Researcher: This site on a DUF985 domain-containing protein from Bacillota mixes strands and loops, with aromatic rings and a proline set among glutamates and glutamines. How does a binder cover the greasy parts without stranding the polar ones?

The target sequence is: MNSRSDILKQQYNLQQHPEGGWFAEVYTAPFEIEGRPLAGSIYFLLDKDEISHFHQIDCDEIWYYHEGCGMKVTILGPNGKEEIFLGNEVEKDQRAMVVIPKGVIFGAENLSNEGFTFVSCATTPNFAYEGFRLVYKDEIKNNWASYYDDVEYLAY

Our starting minibinder, of 86 residues, is: MRILLLSLEVEKDGETYTIEFWREDGKYRIEVYDEDGEQVLDFKKKVTIREFAQLYKLAILRFSDERDPEKIEELARKLQEAVRNN

Backbone model:
Amino acid sequence: MNSRSDILKQQYNLQQHPEGGWFAEVYTAPFEIEGRPLAGSIYFLLDKDEISHFHQIDCDEIWYYHEGCGMKVTILGPNGKEEIFLGNEVEKDQRAMVVIPKGVIFGAENLSNEGFTFVSCATTPNFAYEGFRLVYKDEIKNNWASYYDDVEYLAY
Amino acid sequence: MRILLLSLEVEKDGETYTIEFWREDGKYRIEVYDEDGEQVLDFKKKVTIREFAQLYKLAILRFSDERDPEKIEELARKLQEAVRNN
């Protein structure tokens, strides 16, 4: 008998990502602006023991909750550290859809150590690895020192 | 046809992993094997070499204890050199 996360991986043909998590490309807009598709979207599954480490991208990213234990998205931006909860328990201030503005540093983790979370992610414009940057512990220590002890585990 | 660009043996938490980097039919591919020879990652995508270098760093960070950014960049540079030589 397959676990729920295994069923989702098989049903949607999810591929492992080198950092962690599982994804499949679903949509790439047929129209471009300056050589880059206007939007793209993926399925994304963050399994137990996986995190999305601190990174920065050059596009807005929208996350749509589908199922699972839920996620905490940690953002480092102009207003300091923000935490946004993605999930289905609205009474706990979880949201079914969150927007991560381009240019902020962000990472994500499951709300349960033994759970998974399945979402869709969309970017506008379409995601490209040329616009992707990892954010290491040294940068957090140098530029975000007051939060370092709280968030450094999300950085490589 | 596929060409092996680079193979690394790395350690994480006392376990050895083999990370293989391939060029295959206009795409780049990353395969990772644990010490029992089981494949624990197989990722292939049509990307530029600069984009593949980012994915390469992610694989090293996931499957090794290496966390020094200068060492990670050095390994990424070795991959770019291997691509130019093949």
């Amino acid at each position: 008998m397959n676990s729920r996360s295994d069923i989702l991986k098989q049903q949607y043909n999810l591929q492992q990502h080198p950092e962690g998590g599982w994804f499949a490309e679903v949509y790439t807009a047929p129209f471009e602006i300056e050589g880059r598709p206007l939007a793209g979207s993926i399925y994304f599954l963050l399994d137990k023991d996986e995190i999305s480490h601190f990174h920065q991208i050059d596009c807005d990213e929208i996350w749509y909750y589908h199922e699972g234990c839920g996620m905490k998205v940690t953002i480092l931006g102009p207003n300091g550290k923000e935490e946004i909860f993605l999930g289905n328990e609205v009474e706990k201030d979880q949201r079914a859809m969150v927007v991560i503005p381009k240019g902020v540093i962000f990472g994500a983790e499951n709300l349960s150590n033994e759970g998974f979370t399945f979402v869709s992610c969309a970017t506008t414009p379409n995601f490209a690895y040329e616009g992707f940057r990892l954010v290491y512990k040294d940068e957090i220590k140098n530029n975000w020192a007051s939060y370092y002890d709280d968030v450094e585990y999300l950085a490589y | 046809m596929r060409i092996l660009l680079l193979s690394l043996e790395v350690e994480k938490d006392g376990e050895t992993y083999t990370i293989e980097f391939w060029r295959e039919d206009g795409k780049y591919r990353i395969e990772v094997y644990d010490e029992d020879g089981e494949q624990v990652l197989d990722f292939k995508k049509k990307v530029t070499i600069r984009e593949f270098a980012q994915l390469y760093k992610l694989a090293i960070l996931r499957f090794s204890d290496e966390r020094d950014p200068e060492k990670i960049e050095e390994l990424a540079r070795k991959l770019q050199e291997a691509v130019r030589n093949n």

Modeller: All structures and outcomes here are computed predictions, not assay measurements. The binder meets the site mainly with its fourth strand and first helix. Each mutant carries substitutions in the binder and is compared with the parent, the best design so far.

Researcher: What about D42N? Asp42, on that strand, only grazes target Gln15 and Gln16.

Modeller: Predicted affinity is essentially unchanged, so the parent stays. Asn42 grazes the same pair, suggesting that the charge matters little here.

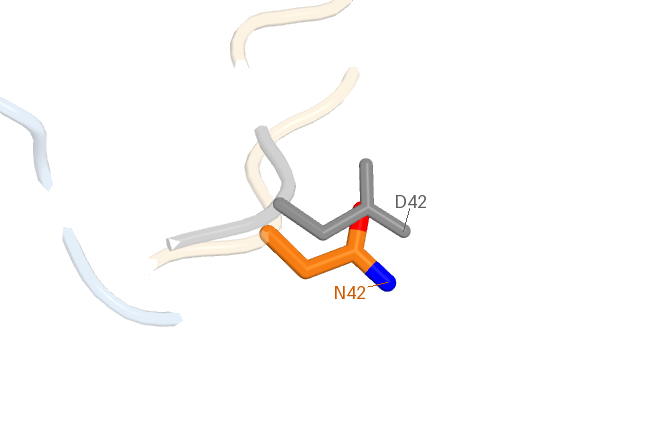
D42N, with no target residue near enough to draw; close-ups show old side chains in gray, new ones in orange and target residues in blue. In every panel, a dashed line is a polar contact in that particular model; the discussion ignores those that don't recur across predictions.

Researcher: And L55D/A59L/R62Y/F63L, in the first helix? Leu55 rests on target Pro18 and Tyr129, Ala59 skims Pro18, and Phe63 has no lasting contact. Arg62 touches target Gly20, hydrogen-bonds to the His17 backbone and pairs with Glu50.

Modeller: This mutant is inferior by the score and has no reliable pose. Putting a carboxylate against rings and removing a salt bridge are both plausible costs.

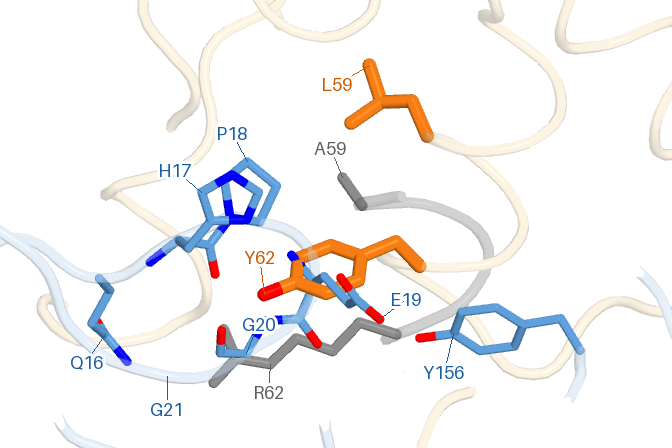
R62Y and A59L overlaid on the parent's pose, with target residues Gln16 to Gly21 and Tyr156.

Researcher: Take F43Y/A59W/R67W. Phe43 lies against target Gln15, His17, Pro18 and Phe23, Ala59 is beside Pro18, and loop residue Arg67 leans on target Tyr156.

Modeller: Predicted affinity falls sharply, and the placement becomes uncertain. Every substitution adds bulk, so crowding is a reasonable guess.

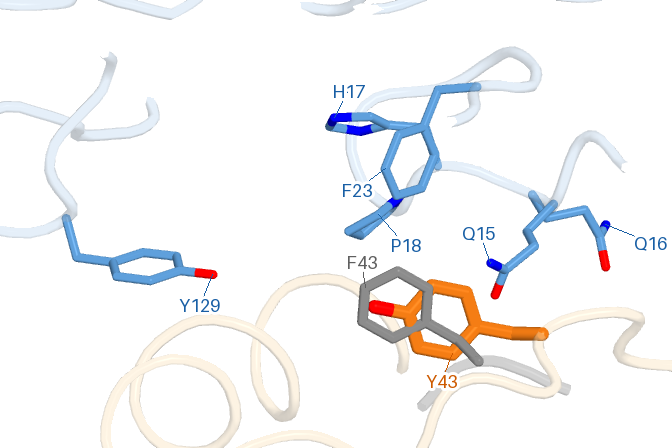
F43Y among target Gln15, Gln16, His17, Pro18, Phe23 and Tyr129.

Researcher: How does Y56L fare? Tyr56, in the first helix, has no persistent target contact.

Modeller: It is level with the parent by the score and is not kept. Leu56 makes no lasting contact either, which probably explains the tolerance.

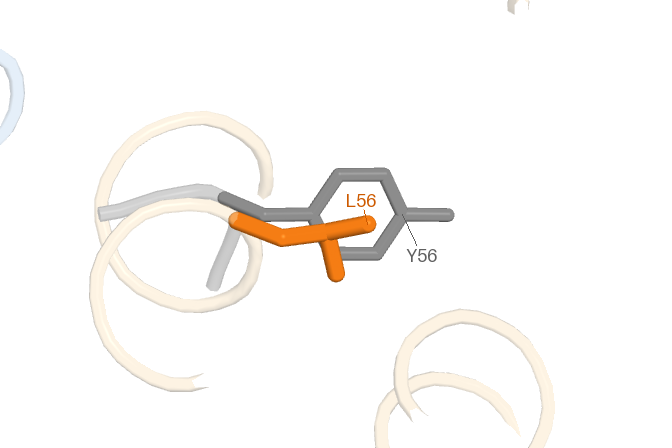
Y56L, with no target residue within drawing range.

Researcher: What does R67H do to the loop residue resting on target Tyr156?

Modeller: It is predicted to boost binding, and this mutant becomes the parent. His67 also sits against Tyr156. A compact ring may suit that tyrosine better than a long, flexible cation, though the contacts alone don't explain the gain.

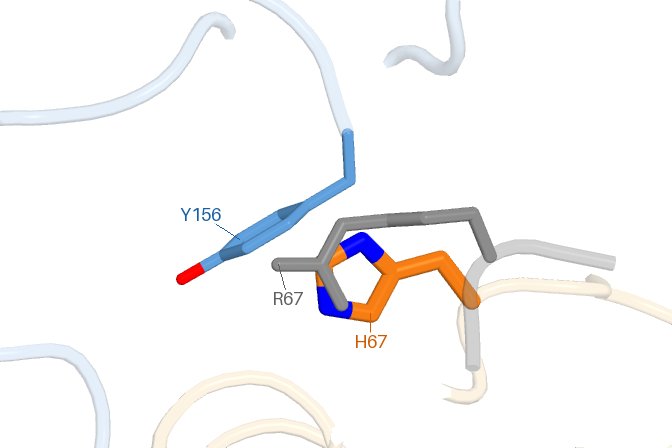
R67H beside target Tyr156.

Researcher: Consider K44Y. Lys44, on the fourth strand, makes no regular contact.

Modeller: Predicted affinity holds about steady, and the parent stays. Tyr44 brushes target Gln15, and binder Val40 gains a backbone hydrogen bond to target Gln16, but these bring no clear advantage.

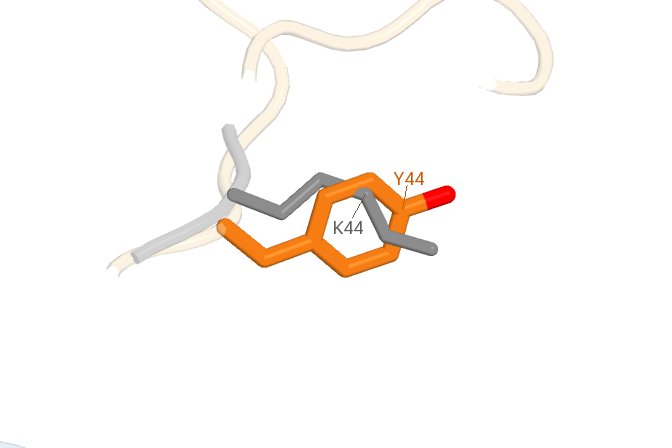
K44Y, with no target residue close enough to show.

Researcher: What of L55V/L58K/A59G? Leu55 and Ala59 adjoin target Pro18, while Leu58 nestles among Pro18, Glu19, Phe132 and Leu134.

Modeller: Expect a much weaker binder, with no dependable pose. Lysine would bring charge into a largely nonpolar patch, while valine and glycine could loosen the helix.

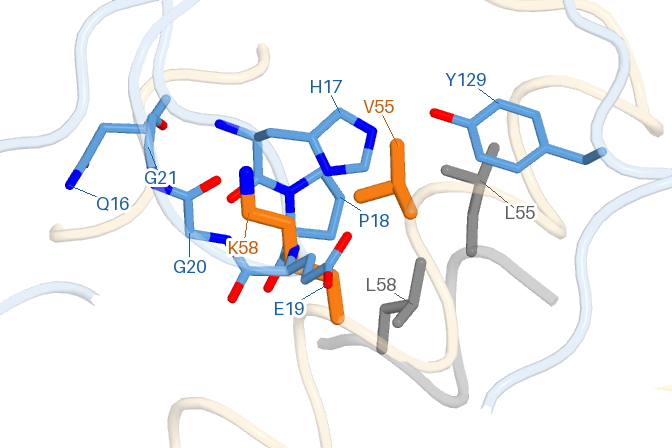
L58K and L55V superimposed on the parent's pose, with target Gln16 to Gly21 and Tyr129.

Researcher: And T16I/K45A/E51Q/H67R? Thr16 has no stable contact. Lys45 touches target Tyr129 and salt-bridges to Glu25, Glu51 meets target Tyr129 and Glu130, and His67 meets Tyr156.

Modeller: It is far inferior by the score, and its position on the target is unresolved. It undoes the favorable histidine and removes the partner for target Glu25, and both may contribute.

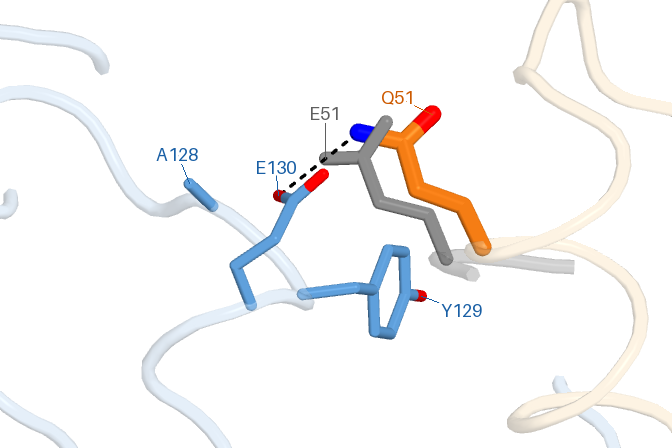
E51Q near target Ala128, Tyr129 and Glu130.

Researcher: How about K45R/L55D/A59V/P69N? Lys45 pairs with target Glu25, Leu55 and Ala59 flank target Pro18, and Pro69, in the second helix, touches target Tyr136.

Modeller: The set is predicted to diminish binding greatly, leaving no trustworthy pose. Arginine preserves the charge, so aspartate on a nonpolar surface or added bulk at 59 seem likelier causes.

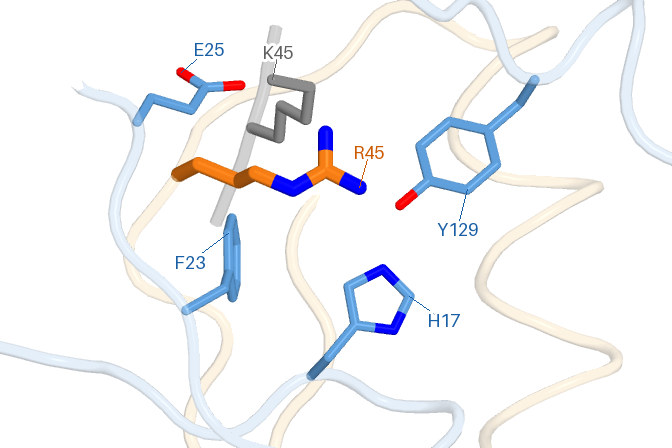
K45R laid over the parent's pose, with target His17, Phe23, Glu25 and Tyr129.

Researcher: What happens with F43E/E51N/L58Q? Phe43 covers target Pro18 and Phe23, Glu51 adjoins Tyr129 and Glu130, and Leu58 reaches Pro18, Glu19, Phe132 and Leu134.

Modeller: Predicted affinity falls steeply, and no convincing complex emerges. Two hydrophobic side chains around target Pro18 turn polar, presumably removing much of the reward for excluding water.

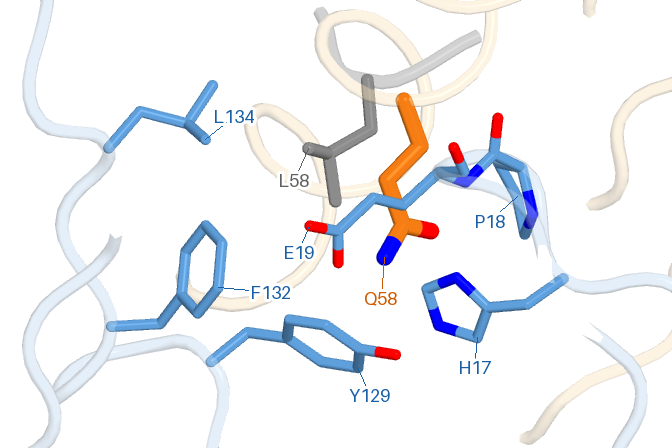
L58Q placed on the parent's pose, with target His17, Pro18, Glu19, Tyr129, Phe132 and Leu134.

Researcher: Now F21S/K44Y/K78E, in the second strand, fourth strand and second helix. None of the old residues holds a target contact.

Modeller: This mutant is superior by the score and becomes the parent. Tyr44 forms a backbone hydrogen bond to target Gln15, and binder Val40 one to Gln16, while Ser21 and Glu78 stay off the interface. The strand may align better with the target's, but K44Y alone was neutral, so the credit belongs to the combination.

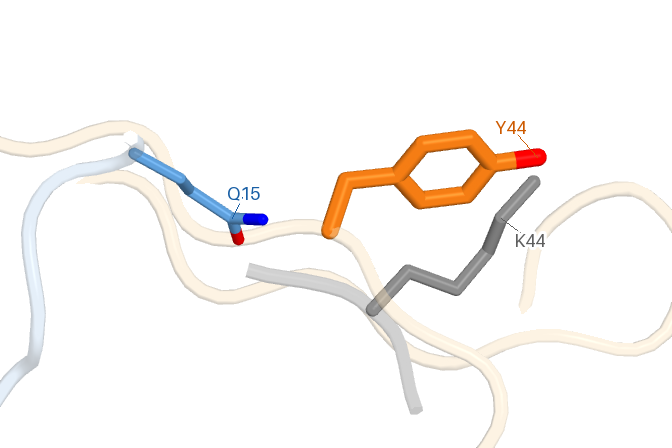
K44Y next to target Gln15.

Researcher: What about F43V alone? In this parent, Phe43 contacts target Gln15, Pro18 and Phe23.

Modeller: It is expected to be a far weaker binder. Val43 reaches only Pro18, and binder Leu55 loses its contact with that proline. New polar contacts, including a salt bridge from binder Arg50 to target Glu130, don't compensate. Being hydrophobic seems insufficient here: the phenyl ring's size and shape probably matter.

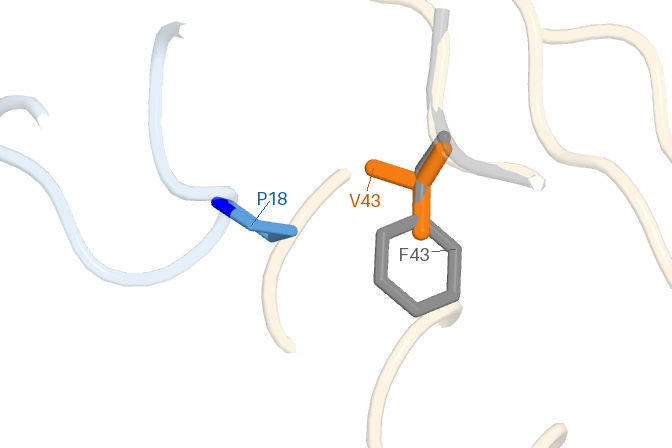
F43V at target Pro18, with the old binder overlaid on the new pose.

Researcher: And A59M, where alanine only just reaches target Pro18?

Modeller: Predicted affinity falls a long way. Met59 does press on Pro18, and binder Arg62 gains a hydrogen bond to target Gln16, but binder Leu41 loses its hold on Pro18. The longer side chain may disturb a snug fit, so an added contact need not help.

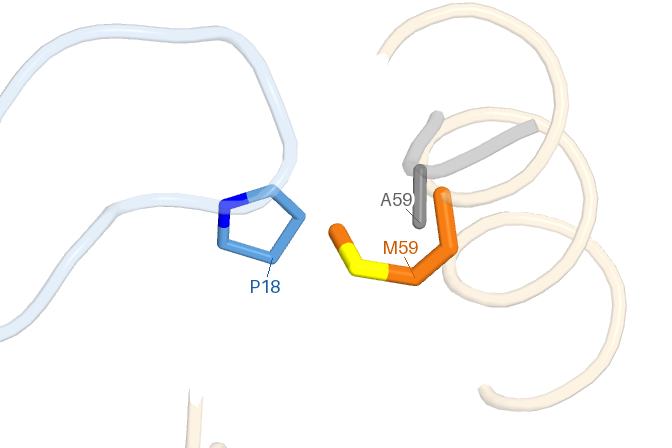
A59M beside target Pro18.

Researcher: Consider E51R/L61A/R62P. Glu51 touches target Tyr129, Leu61 spans Tyr136 and Tyr156, and Arg62 engages His17, Gly20 and Glu50.

Modeller: By the score it is greatly inferior, with no secure pose. Proline cannot form the salt bridge and may break the helix, while alanine would cover less of the tyrosines.

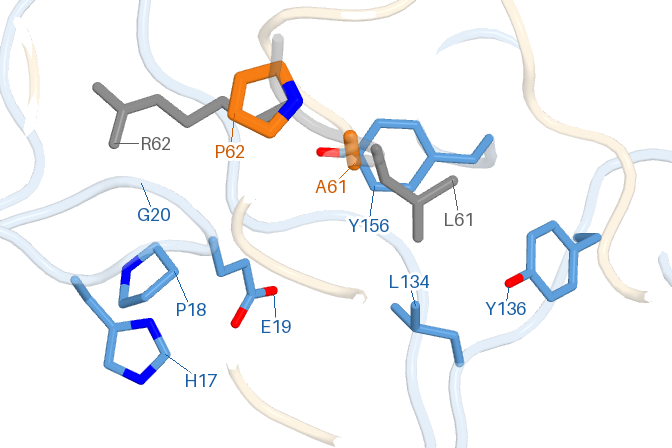
R62P and L61A on the parent's pose, with target His17 to Gly20, Leu134, Tyr136 and Tyr156.

Researcher: What does L41K/R50K/L55D give? Leu41 lies on target Gln16 and Pro18, Arg50 grazes Glu130, and Leu55 touches Pro18.

Modeller: A much weaker binder is expected, and its placement is unreliable. Charges replace two leucines around the target's proline, which probably outweighs the conservative change at 50.

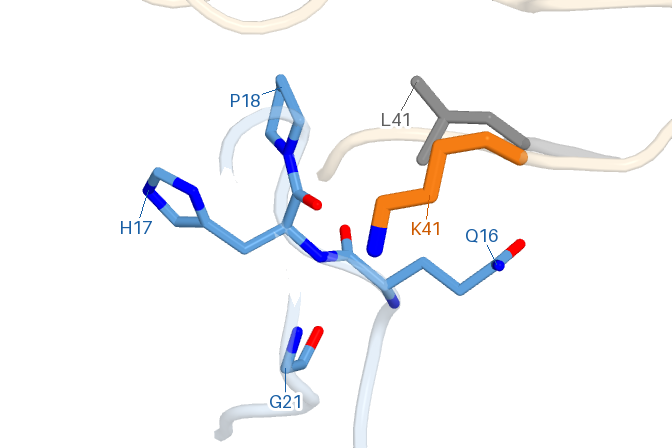
L41K overlaid on the parent's pose, with target Gln16, His17, Pro18 and Gly21.

Researcher: And L55Y/A59I/L61P/P69D? Leu55 and Ala59 border target Pro18, Leu61 meets Tyr136 and Tyr156, and Pro69 meets Tyr136.

Modeller: Together they are predicted to diminish binding severely, and no firm pose remains. Crowding at Pro18 and a proline within the helix are both suspects.

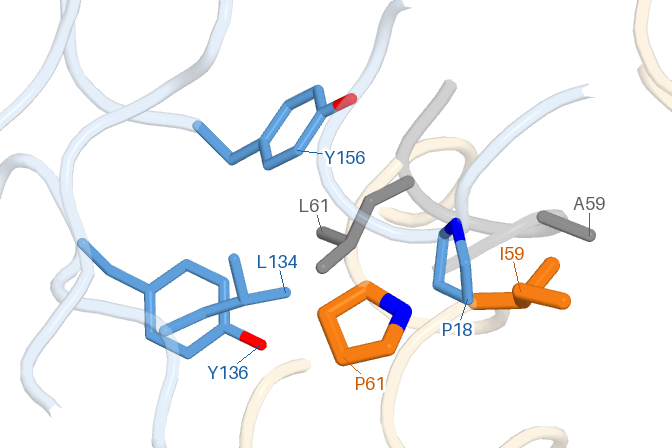
L61P and A59I with target Pro18, Leu134, Tyr136 and Tyr156.

Researcher: How does Q39L/D42N/K57M/I72V do? Loop residue Gln39 and helix residue Lys57 lack steady contacts, Asp42 now has a backbone hydrogen bond to target Gln16, and Ile72 skims target Tyr136.

Modeller: Predicted affinity rises, and the mutant is carried forward. Asn42 keeps the backbone bond, Met57 brushes Tyr136, Leu39 and Val72 make no lasting contact, and binder Lys45 now also packs against target Glu25. D42N was neutral in the starting design, and these small shifts don't clearly explain the gain.

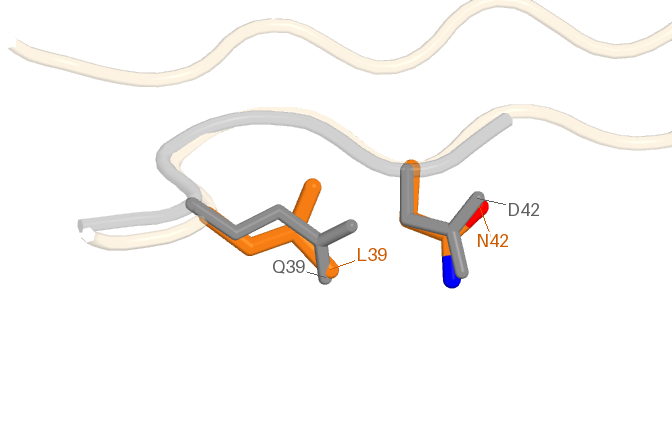
D42N and Q39L, with no target residue near enough to appear.

Researcher: Which design is best overall?

Modeller: That one, combining R67H, F21S/K44Y/K78E and Q39L/D42N/K57M/I72V. It is far superior to the start by the score, and its interface is predicted with confidence.

Its sequence is: MRILLLSLEVEKDGETYTIESWREDGKYRIEVYDEDGELVLNFYKKVTIREFAQLYMLAILRFSDEHDPEKVEELARELQEAVRNN

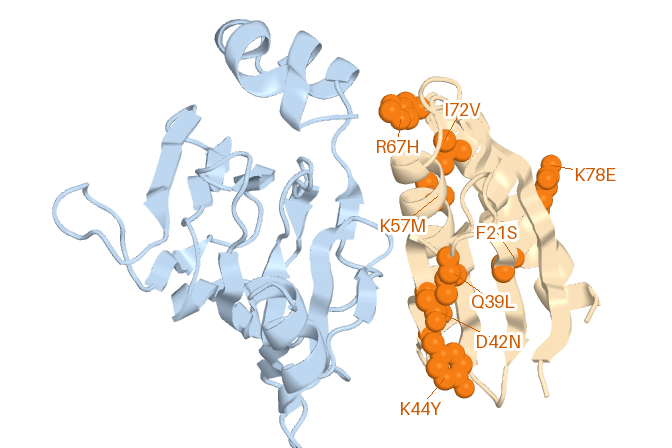
The whole final complex, with the target in pale blue, the binder in pale orange and side chains that differ from the start as orange spheres.

Researcher: So what does this target want from a binder?

Modeller: The predictions favor a close hydrophobic fit around target Pro18, supplied by binder Leu41, Phe43, Leu55 and Leu58, with small Ala59 alongside. Phe43 also covers target Phe23, and Leu58 reaches Phe132 and Leu134. Single substitutions support Phe43 and Ala59 directly; the case for the leucines rests on combined changes.

Around that core, the favored design offers backbone hydrogen bonds from binder positions 40, 42 and 44 to target Gln15 and Gln16. Its cations Lys45 and Arg62 pair with target Glu25 and Glu50. Binder Leu61, His67 and Pro69 cover target Tyr136 and Tyr156, with histidine preferred to arginine at 67.

The predictions argue against shrinking Phe43 or enlarging Ala59 and, less directly, against polar side chains in the hydrophobic core, prolines within the first helix and loss of the salt bridges. They favor keeping the core intact and varying its edges.